# Substitutions in a nanobody against an HCP-like protein

The target was an HCP-like protein from Diversispora epigaea.

Target sequence: MCYEDGIGTIKDEEKAFQWYLKSAEGGYSNAQFNLAVCYDNGIGTIKDEEKTFQWYLKSAEGGDIKGQCNLAICYDNGIGTIKDEEKAFQWYLKSAEGGILKDNTILPYVMIMGLEP

Starting nanobody, numbered sequentially along the chain: QVQLQESGGGLVQAGGSLRLSCAASGSIESILLAGWYRQAPGKQRELVAAISKYGITGYANSVKGRFTISRDNAANTVYLQMNSLKPEDTAVYYCNVLVKVQRHYVDRYWGQGTQVTVSS

In silico complex, binder last:
């Protein structure tokens, strides 16, 4: 956590949140993923598990592999939703298959803390 | 870092059995999902079987009743028991694991592949 008098880091987070919100409402699944991360971690906004789940769901349905994996984590742990091991299994599996369908090469990493582009 | 070691492939006559193993080593908190995929020449890689940390399993229709996926969490190892093998099961089989490596990180790893050849 880094803040100074003048709250430059906090203002930067609020600006990042507003950019992700605008892009996510525009339907971009990667921006929807990043917005969910903001709600999950209180970045530029107050933490909100229900919005975390809702935006991971939109991101996952839009085909974002990181969104699919994190939606599975939400079901696995009851984050913003009732815990559901079957839905967790299906969304974990779908995130694995997404890499195969888009690329014949091995997809090495899925990161759940990805605020970076 | 996680490393996967696959074993158990080879040549077998139709009707025979093989057991594939995939041992994961390195910094692993838990395996969230493990699975086996296969790729025959000229075809796309397809799911064969998957298993969750809760033991929930899923199988491709072509292998149901013949293949069994299992896991040994103490050994971080995933198995695919393949019975009643058919020539159409001939493919390179790839292990895939989704692992929790640290408190916040989830990584996916693929094995190098092991050849299974079923002769008629």

All structures and outcomes were computed, not measured.

## A to R at position 50, S to M at position 52

Binder A50 and S52, in CDR2, both rested against target F89. This variant was predicted to be far less able to bind than the starting design, which remained the template. No reliable pose emerged, perhaps because the longer side chains crowded F89.

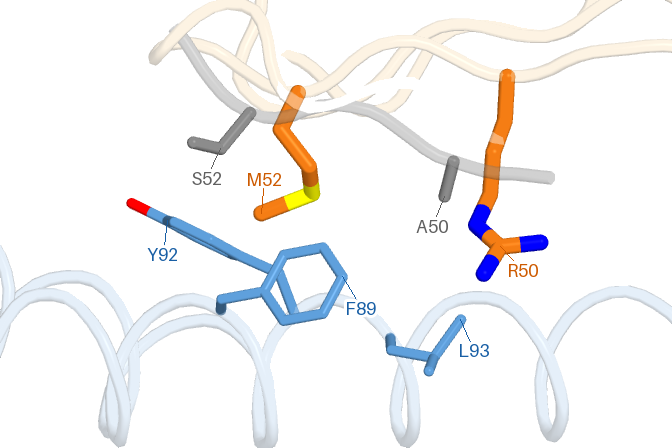
A to R at position 50 and S to M at position 52 beside target F89, Y92 and L93, with old side chains gray, new ones orange and target residues blue. Dashes in these pictures mark polar contacts in a single prediction; the description keeps to bonds found in a majority of the models.

## A to Y at position 50, L to V at position 98

Binder A50 touched target F89, while L98, in CDR3, lay against target C69 and Y92. In the template, these substitutions shifted predicted binding very unfavorably and were dropped. The model again found no convincing placement, so crowding at 50 could not be separated from lost packing at 98.

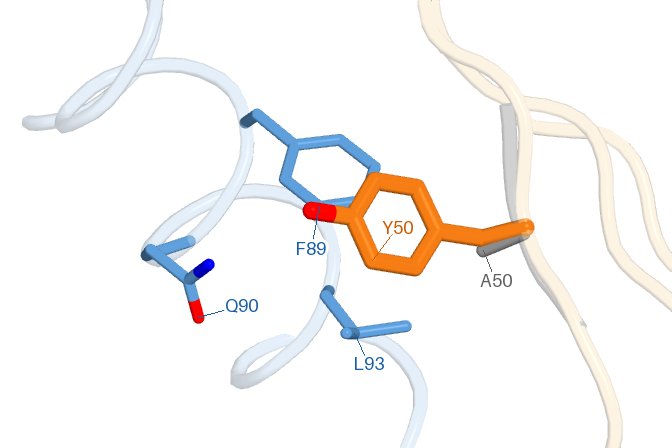
A to Y at position 50, overlaid on the earlier pose, near target F89, Q90 and L93.

## Y to H at position 54, R to Q at position 108

Binder Y54 hydrogen-bonded to target D76 and touched E85; binder R108 hydrogen-bonded to target S95 and touched A96. According to the prediction, this design bound better, and it became the template. In an altered pose, H54 hydrogen-bonded to both D76 and E85, while Q108 bonded to the A96 backbone. Histidine's ring nitrogens plausibly suited the acidic pair, though either substitution could have helped.

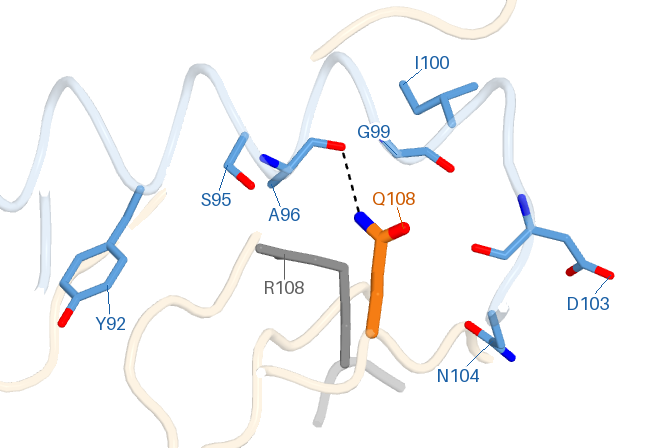
R to Q at position 108 near target S95, A96 and I100.

## L to R at position 98, Y to I at position 105, D to N at position 107

Binder L98 now lay against target Y92 and A96, binder Y105 grazed target V110, and binder D107 had no steady partner. The variant was expected to be much less able to bind and was discarded. R98 hydrogen-bonded to target S95, while I105 and N107 contributed little contact. The binder moved, losing Q108's hydrogen bond and some framework packing, possibly because a charge had entered a nonpolar patch.

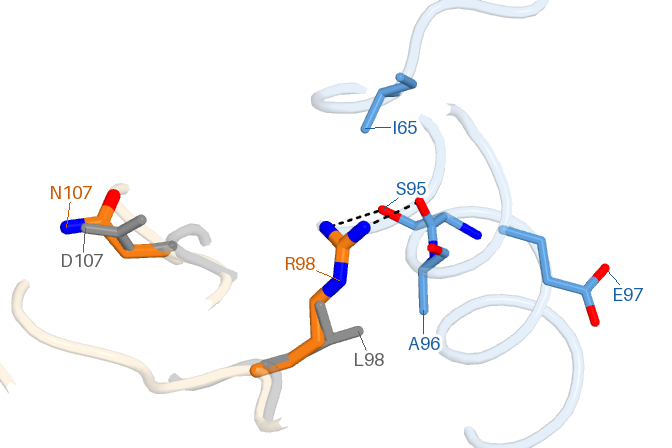
L to R at position 98 and D to N at position 107 near target S95, A96 and E97, with the old binder overlaid on the new pose.

## K to H at position 53, H to M at position 104

Binder K53 formed a salt bridge with target D76, and binder H104 only brushed target D40 and N41. These substitutions shifted modelled binding favorably and entered the template. As the pose adjusted, H53 hydrogen-bonded to D76 and M104 settled against target N70 and I73. Methionine's flexible, nonpolar chain may have supplied packing that histidine had not.

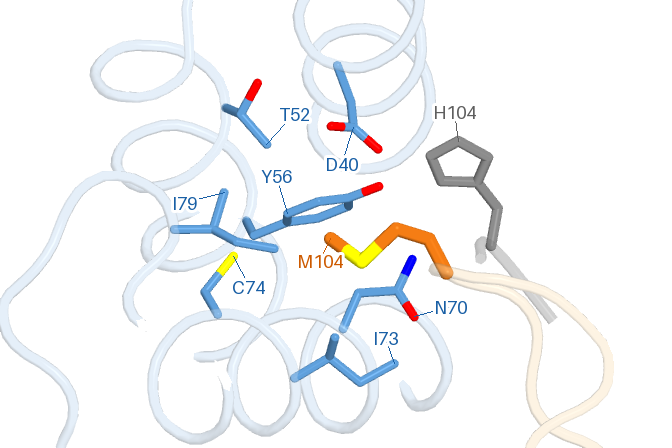
H to M at position 104 near target Y56, N70 and I73, with the old binder overlaid on the new pose.

## I to E at position 56, G to D at position 58

Binder I56 lay across target E85, E86 and F89, and binder G58 grazed F89. The design was predicted to bind about as well as the template, which was retained. In a shifted pose, both new residues touched F89, but E56 approached the like charges of E85 and E86. Added packing may have offset repulsion.

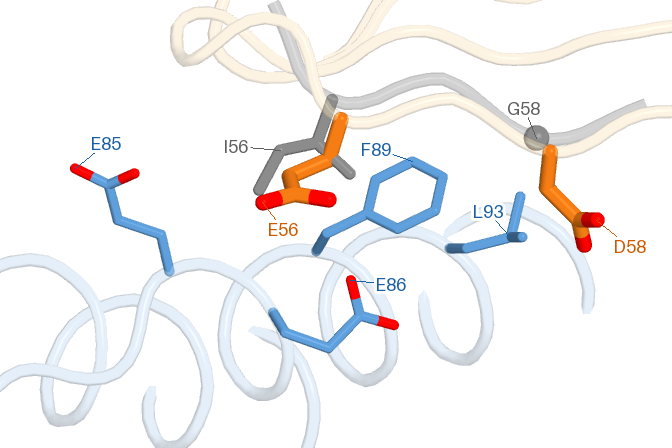
I to E at position 56 and G to D at position 58 near target E85, E86 and F89.

## I to F at position 28, Y to T at position 105, V to I at position 106

Binder I28 and Y105 had no lasting target contacts, whereas V106 touched target C69. The variant was expected to be about equally able to bind, so the template stood. F28 and T105 stayed unengaged, and the longer I106 also reached target I73, without evident net benefit.

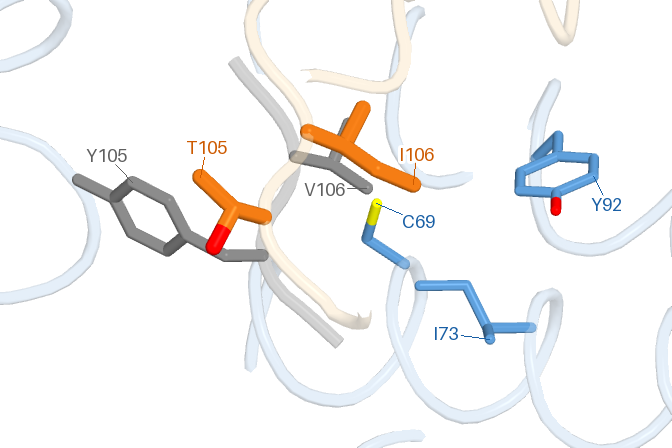
V to I at position 106 and Y to T at position 105, with target C69, I73 and Y92.

## A to D at position 50, G to S at position 58, R to K at position 103

Binder A50 touched target F89, binder G58 grazed it, and binder R103 formed a salt bridge with target D40. These substitutions moved predicted binding sharply downward and were dropped. D50 and S58 met F89 in a changed pose, while K103 had no steady partner. Both the lost bridge and a carboxylate against an aromatic ring were plausible costs.

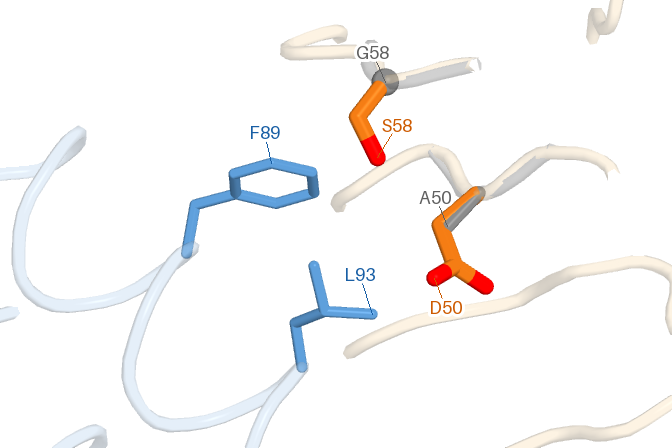
A to D at position 50 and G to S at position 58 near target F89 and L93, with the old binder overlaid on the new pose.

## S to W at position 52, M to F at position 104, Q to W at position 108

Binder S52 touched target F89, binder M104 met target N70 and I73, and binder Q108 bonded to the target A96 backbone. According to the prediction, this design bound far worse, and the template stood. Each aromatic reached more of the target, but Q108's hydrogen bond disappeared and binder L33 left target Y92 and L93. The added bulk probably displaced the central packing.

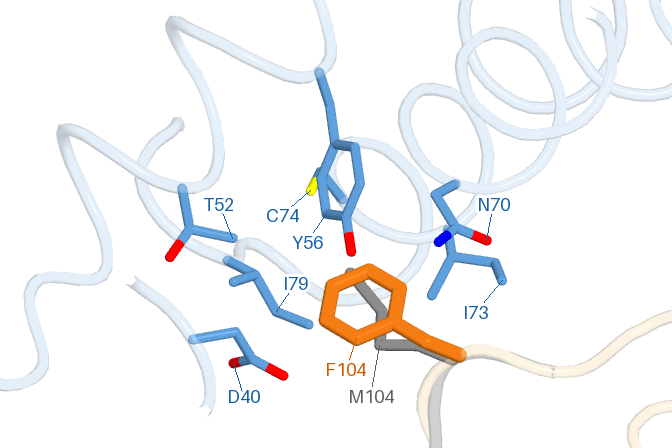
M to F at position 104 among target D40, Y56, N70, I73 and I79.

## I to R at position 56, G to I at position 58

Binder I56 covered target E85, E86 and F89, which binder G58 scarcely reached. The variant was computed to be less able to bind and was discarded. R56 gained a salt bridge with E86, and I58 met target F89 and L93, but binder A50 lost F89. The larger residues may have disturbed a close fit.

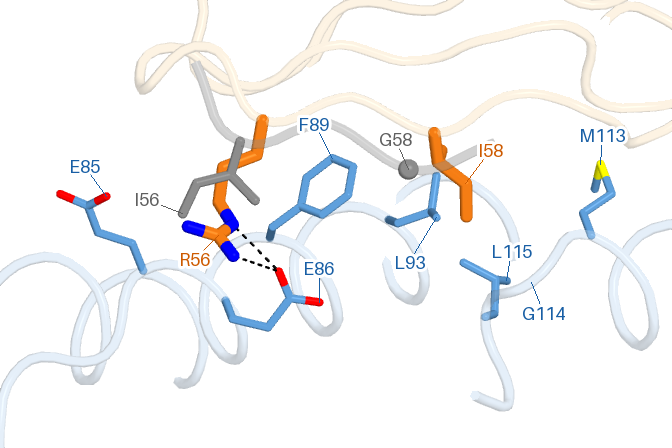
I to R at position 56 and G to I at position 58 near target E86, F89 and L93.

## L to F at position 33, I to M at position 56

Binder L33, in CDR1, nestled against target F89, Y92 and L93; binder I56 touched target E85, E86 and F89. In the template, these substitutions shifted modelled binding very unfavorably and were not kept. Both new residues retained those partners, and F33 added target A96. However, the binder moved and lost its H54 bond to E85 and its R103 bridge to target D40, suggesting that local bulk had distant costs.

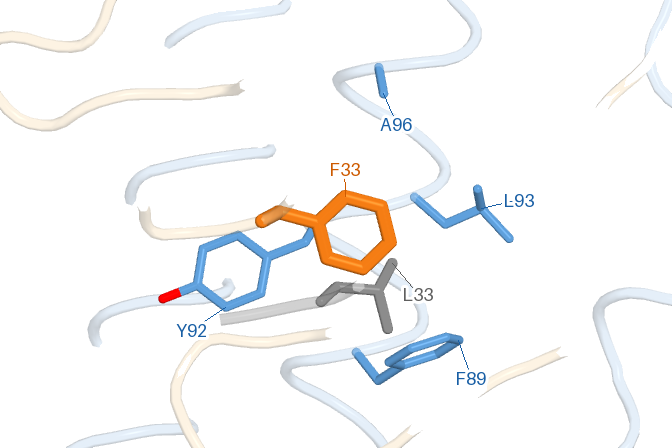
L to F at position 33 against target F89, Y92, L93 and A96.

## S to T at position 52, I to V at position 56, L to I at position 98

Binder S52 touched target F89, binder I56 spanned target E85, E86 and F89, and binder L98 met target Y92 and A96. The design was predicted to bind far worse than the template, which remained. T52 kept F89, but V56 lost E86, I98 traded Y92 for S95, and binder L33 left F89 as the pose changed. Side-chain shape apparently mattered even where the chemistry was conserved.

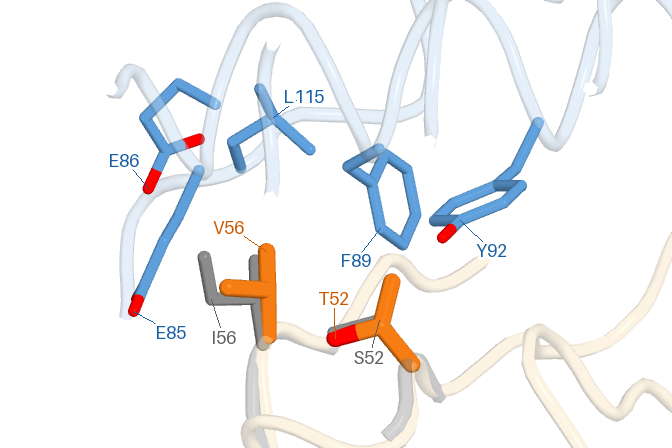
I to V at position 56 and S to T at position 52 near target E85, E86 and F89, with the old binder overlaid on the new pose.

## L to N at position 32, Q to S at position 102, V to I at position 106

Binder L32 leaned on target Y92, binder Q102 had no steady partner, and binder V106 touched target C69. This variant was expected to be better able to bind and became the template. N32 added a hydrogen bond to Y92, I106 met C69, I73 and Y92, and S102 stayed unengaged. In the new pose, binder L98 and Q108 reached target I100. Since I106 had appeared earlier in a neutral design, any benefit from it probably depended on the accompanying substitutions.

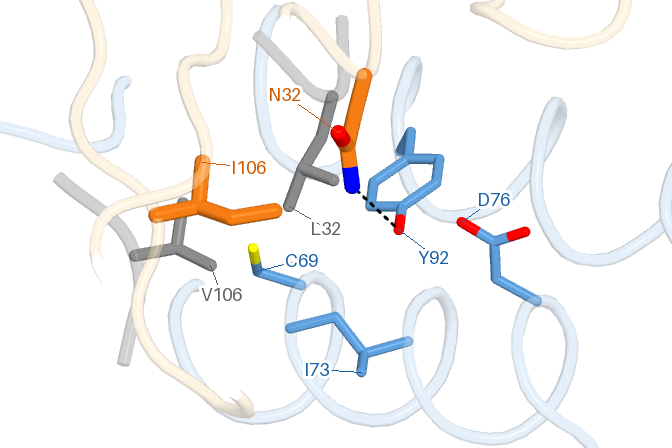
V to I at position 106 and L to N at position 32 near target C69, I73 and Y92.

## V to A at position 99, K to Q at position 100

Neither binder V99 nor K100 contacted the target steadily. These substitutions shifted predicted binding unfavorably and were dropped. A99 remained unengaged and Q100 merely grazed target I73, but the binder moved, and its Q108 lost the bonds to the target backbone. The original residues may have supported the shape of CDR3.

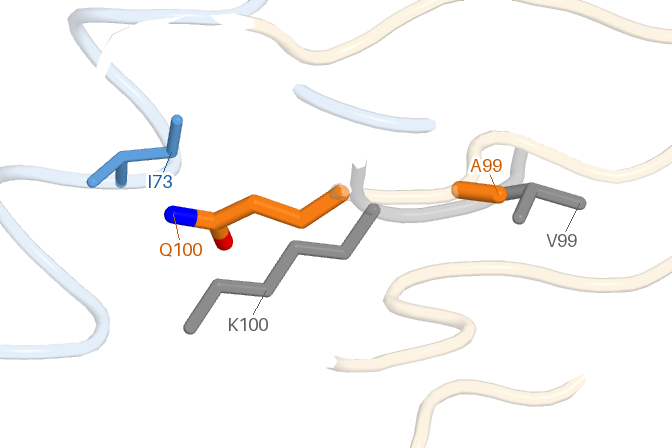
K to Q at position 100 and V to A at position 99, with target I73.

## L to I at position 33, I to L at position 51, I to W at position 106

Binder L33 touched target F89, Y92 and L93, binder I51 skimmed F89, and binder I106 met target C69, I73 and Y92. According to the prediction, the design bound far worse, leaving the template unchanged. L51 and W106 kept the same partners, but I33 lost L93, and binder L98 left target A96 and I100. Altered branching or tryptophan's bulk may have forced the accompanying change of pose.

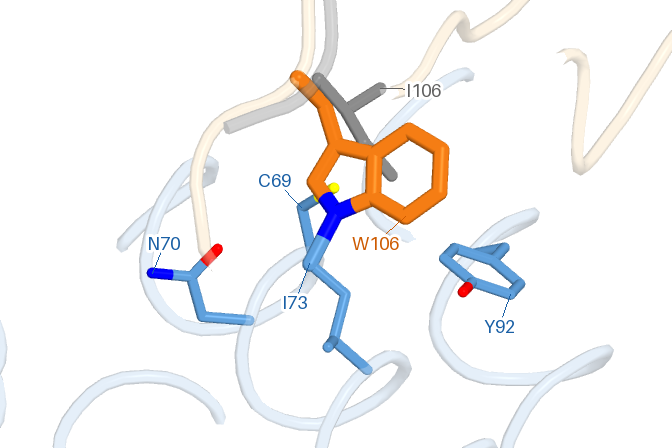
I to W at position 106 beside target C69, N70, I73 and Y92.

## L to F at position 33, R to Y at position 103

Binder L33 sat against target F89, Y92 and L93, and binder R103 paired with target D40. The variant was computed to be much less able to bind and was discarded. F33 kept its neighbors in a shifted pose, while Y103 touched target N41 instead. Losing the salt bridge was a likely cost, although the larger ring at 33 could also have contributed.

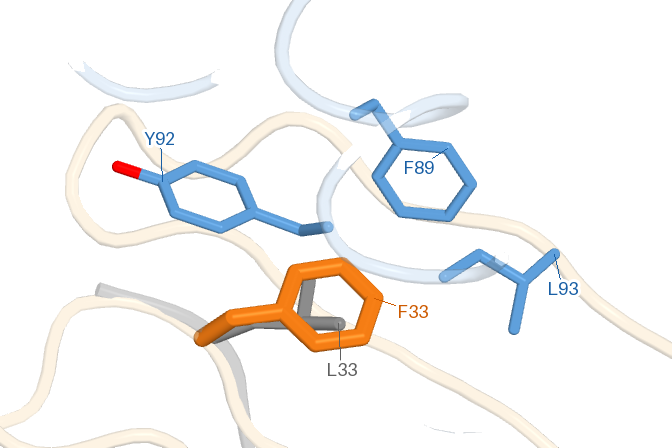
L to F at position 33 near target F89, Y92 and L93, with the old binder overlaid on the new pose.

## The final design and what the predictions favored

The best design carried N32, H53, H54, S102, M104, I106 and Q108. It was predicted to bind far better than the starting nanobody, with a confidently modelled interface.

Final sequence: QVQLQESGGGLVQAGGSLRLSCAASGSIESINLAGWYRQAPGKQRELVAAISHHGITGYANSVKGRFTISRDNAANTVYLQMNSLKPEDTAVYYCNVLVKVSRMYIDQYWGQGTQVTVSS

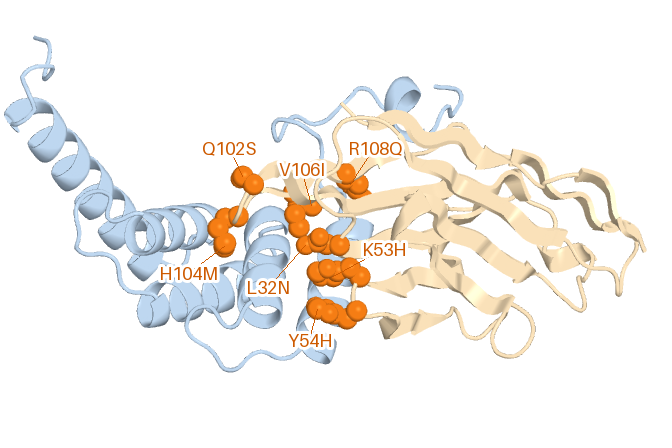
The final complex, with the target pale blue, the binder pale orange and side chains differing from the start as orange spheres.

Because substitutions came in groups, the preferences at single positions remained inferences. Against target F89, Y92 and L93, the predictions favored a close nonpolar fit: binder L33, a small A50, I56 and L98. Medium-sized hydrophobic residues suited the surface around target I73, as binder M104 and I106 showed.

Around this core, the predictions favored hydrogen-bonding side chains: binder H53 and H54 facing target D76 and E85, binder N32 beside target Y92, and binder Q108 along the target backbone at A96 and I100. Binder R103 supplied a positive charge for target D40.

The predictions disfavored designs that added bulk at binder positions 50 or 52, replaced L33, L98 or R103, or put tryptophan at 106 or 108. New contacts generally failed to compensate when established ones around the core were displaced.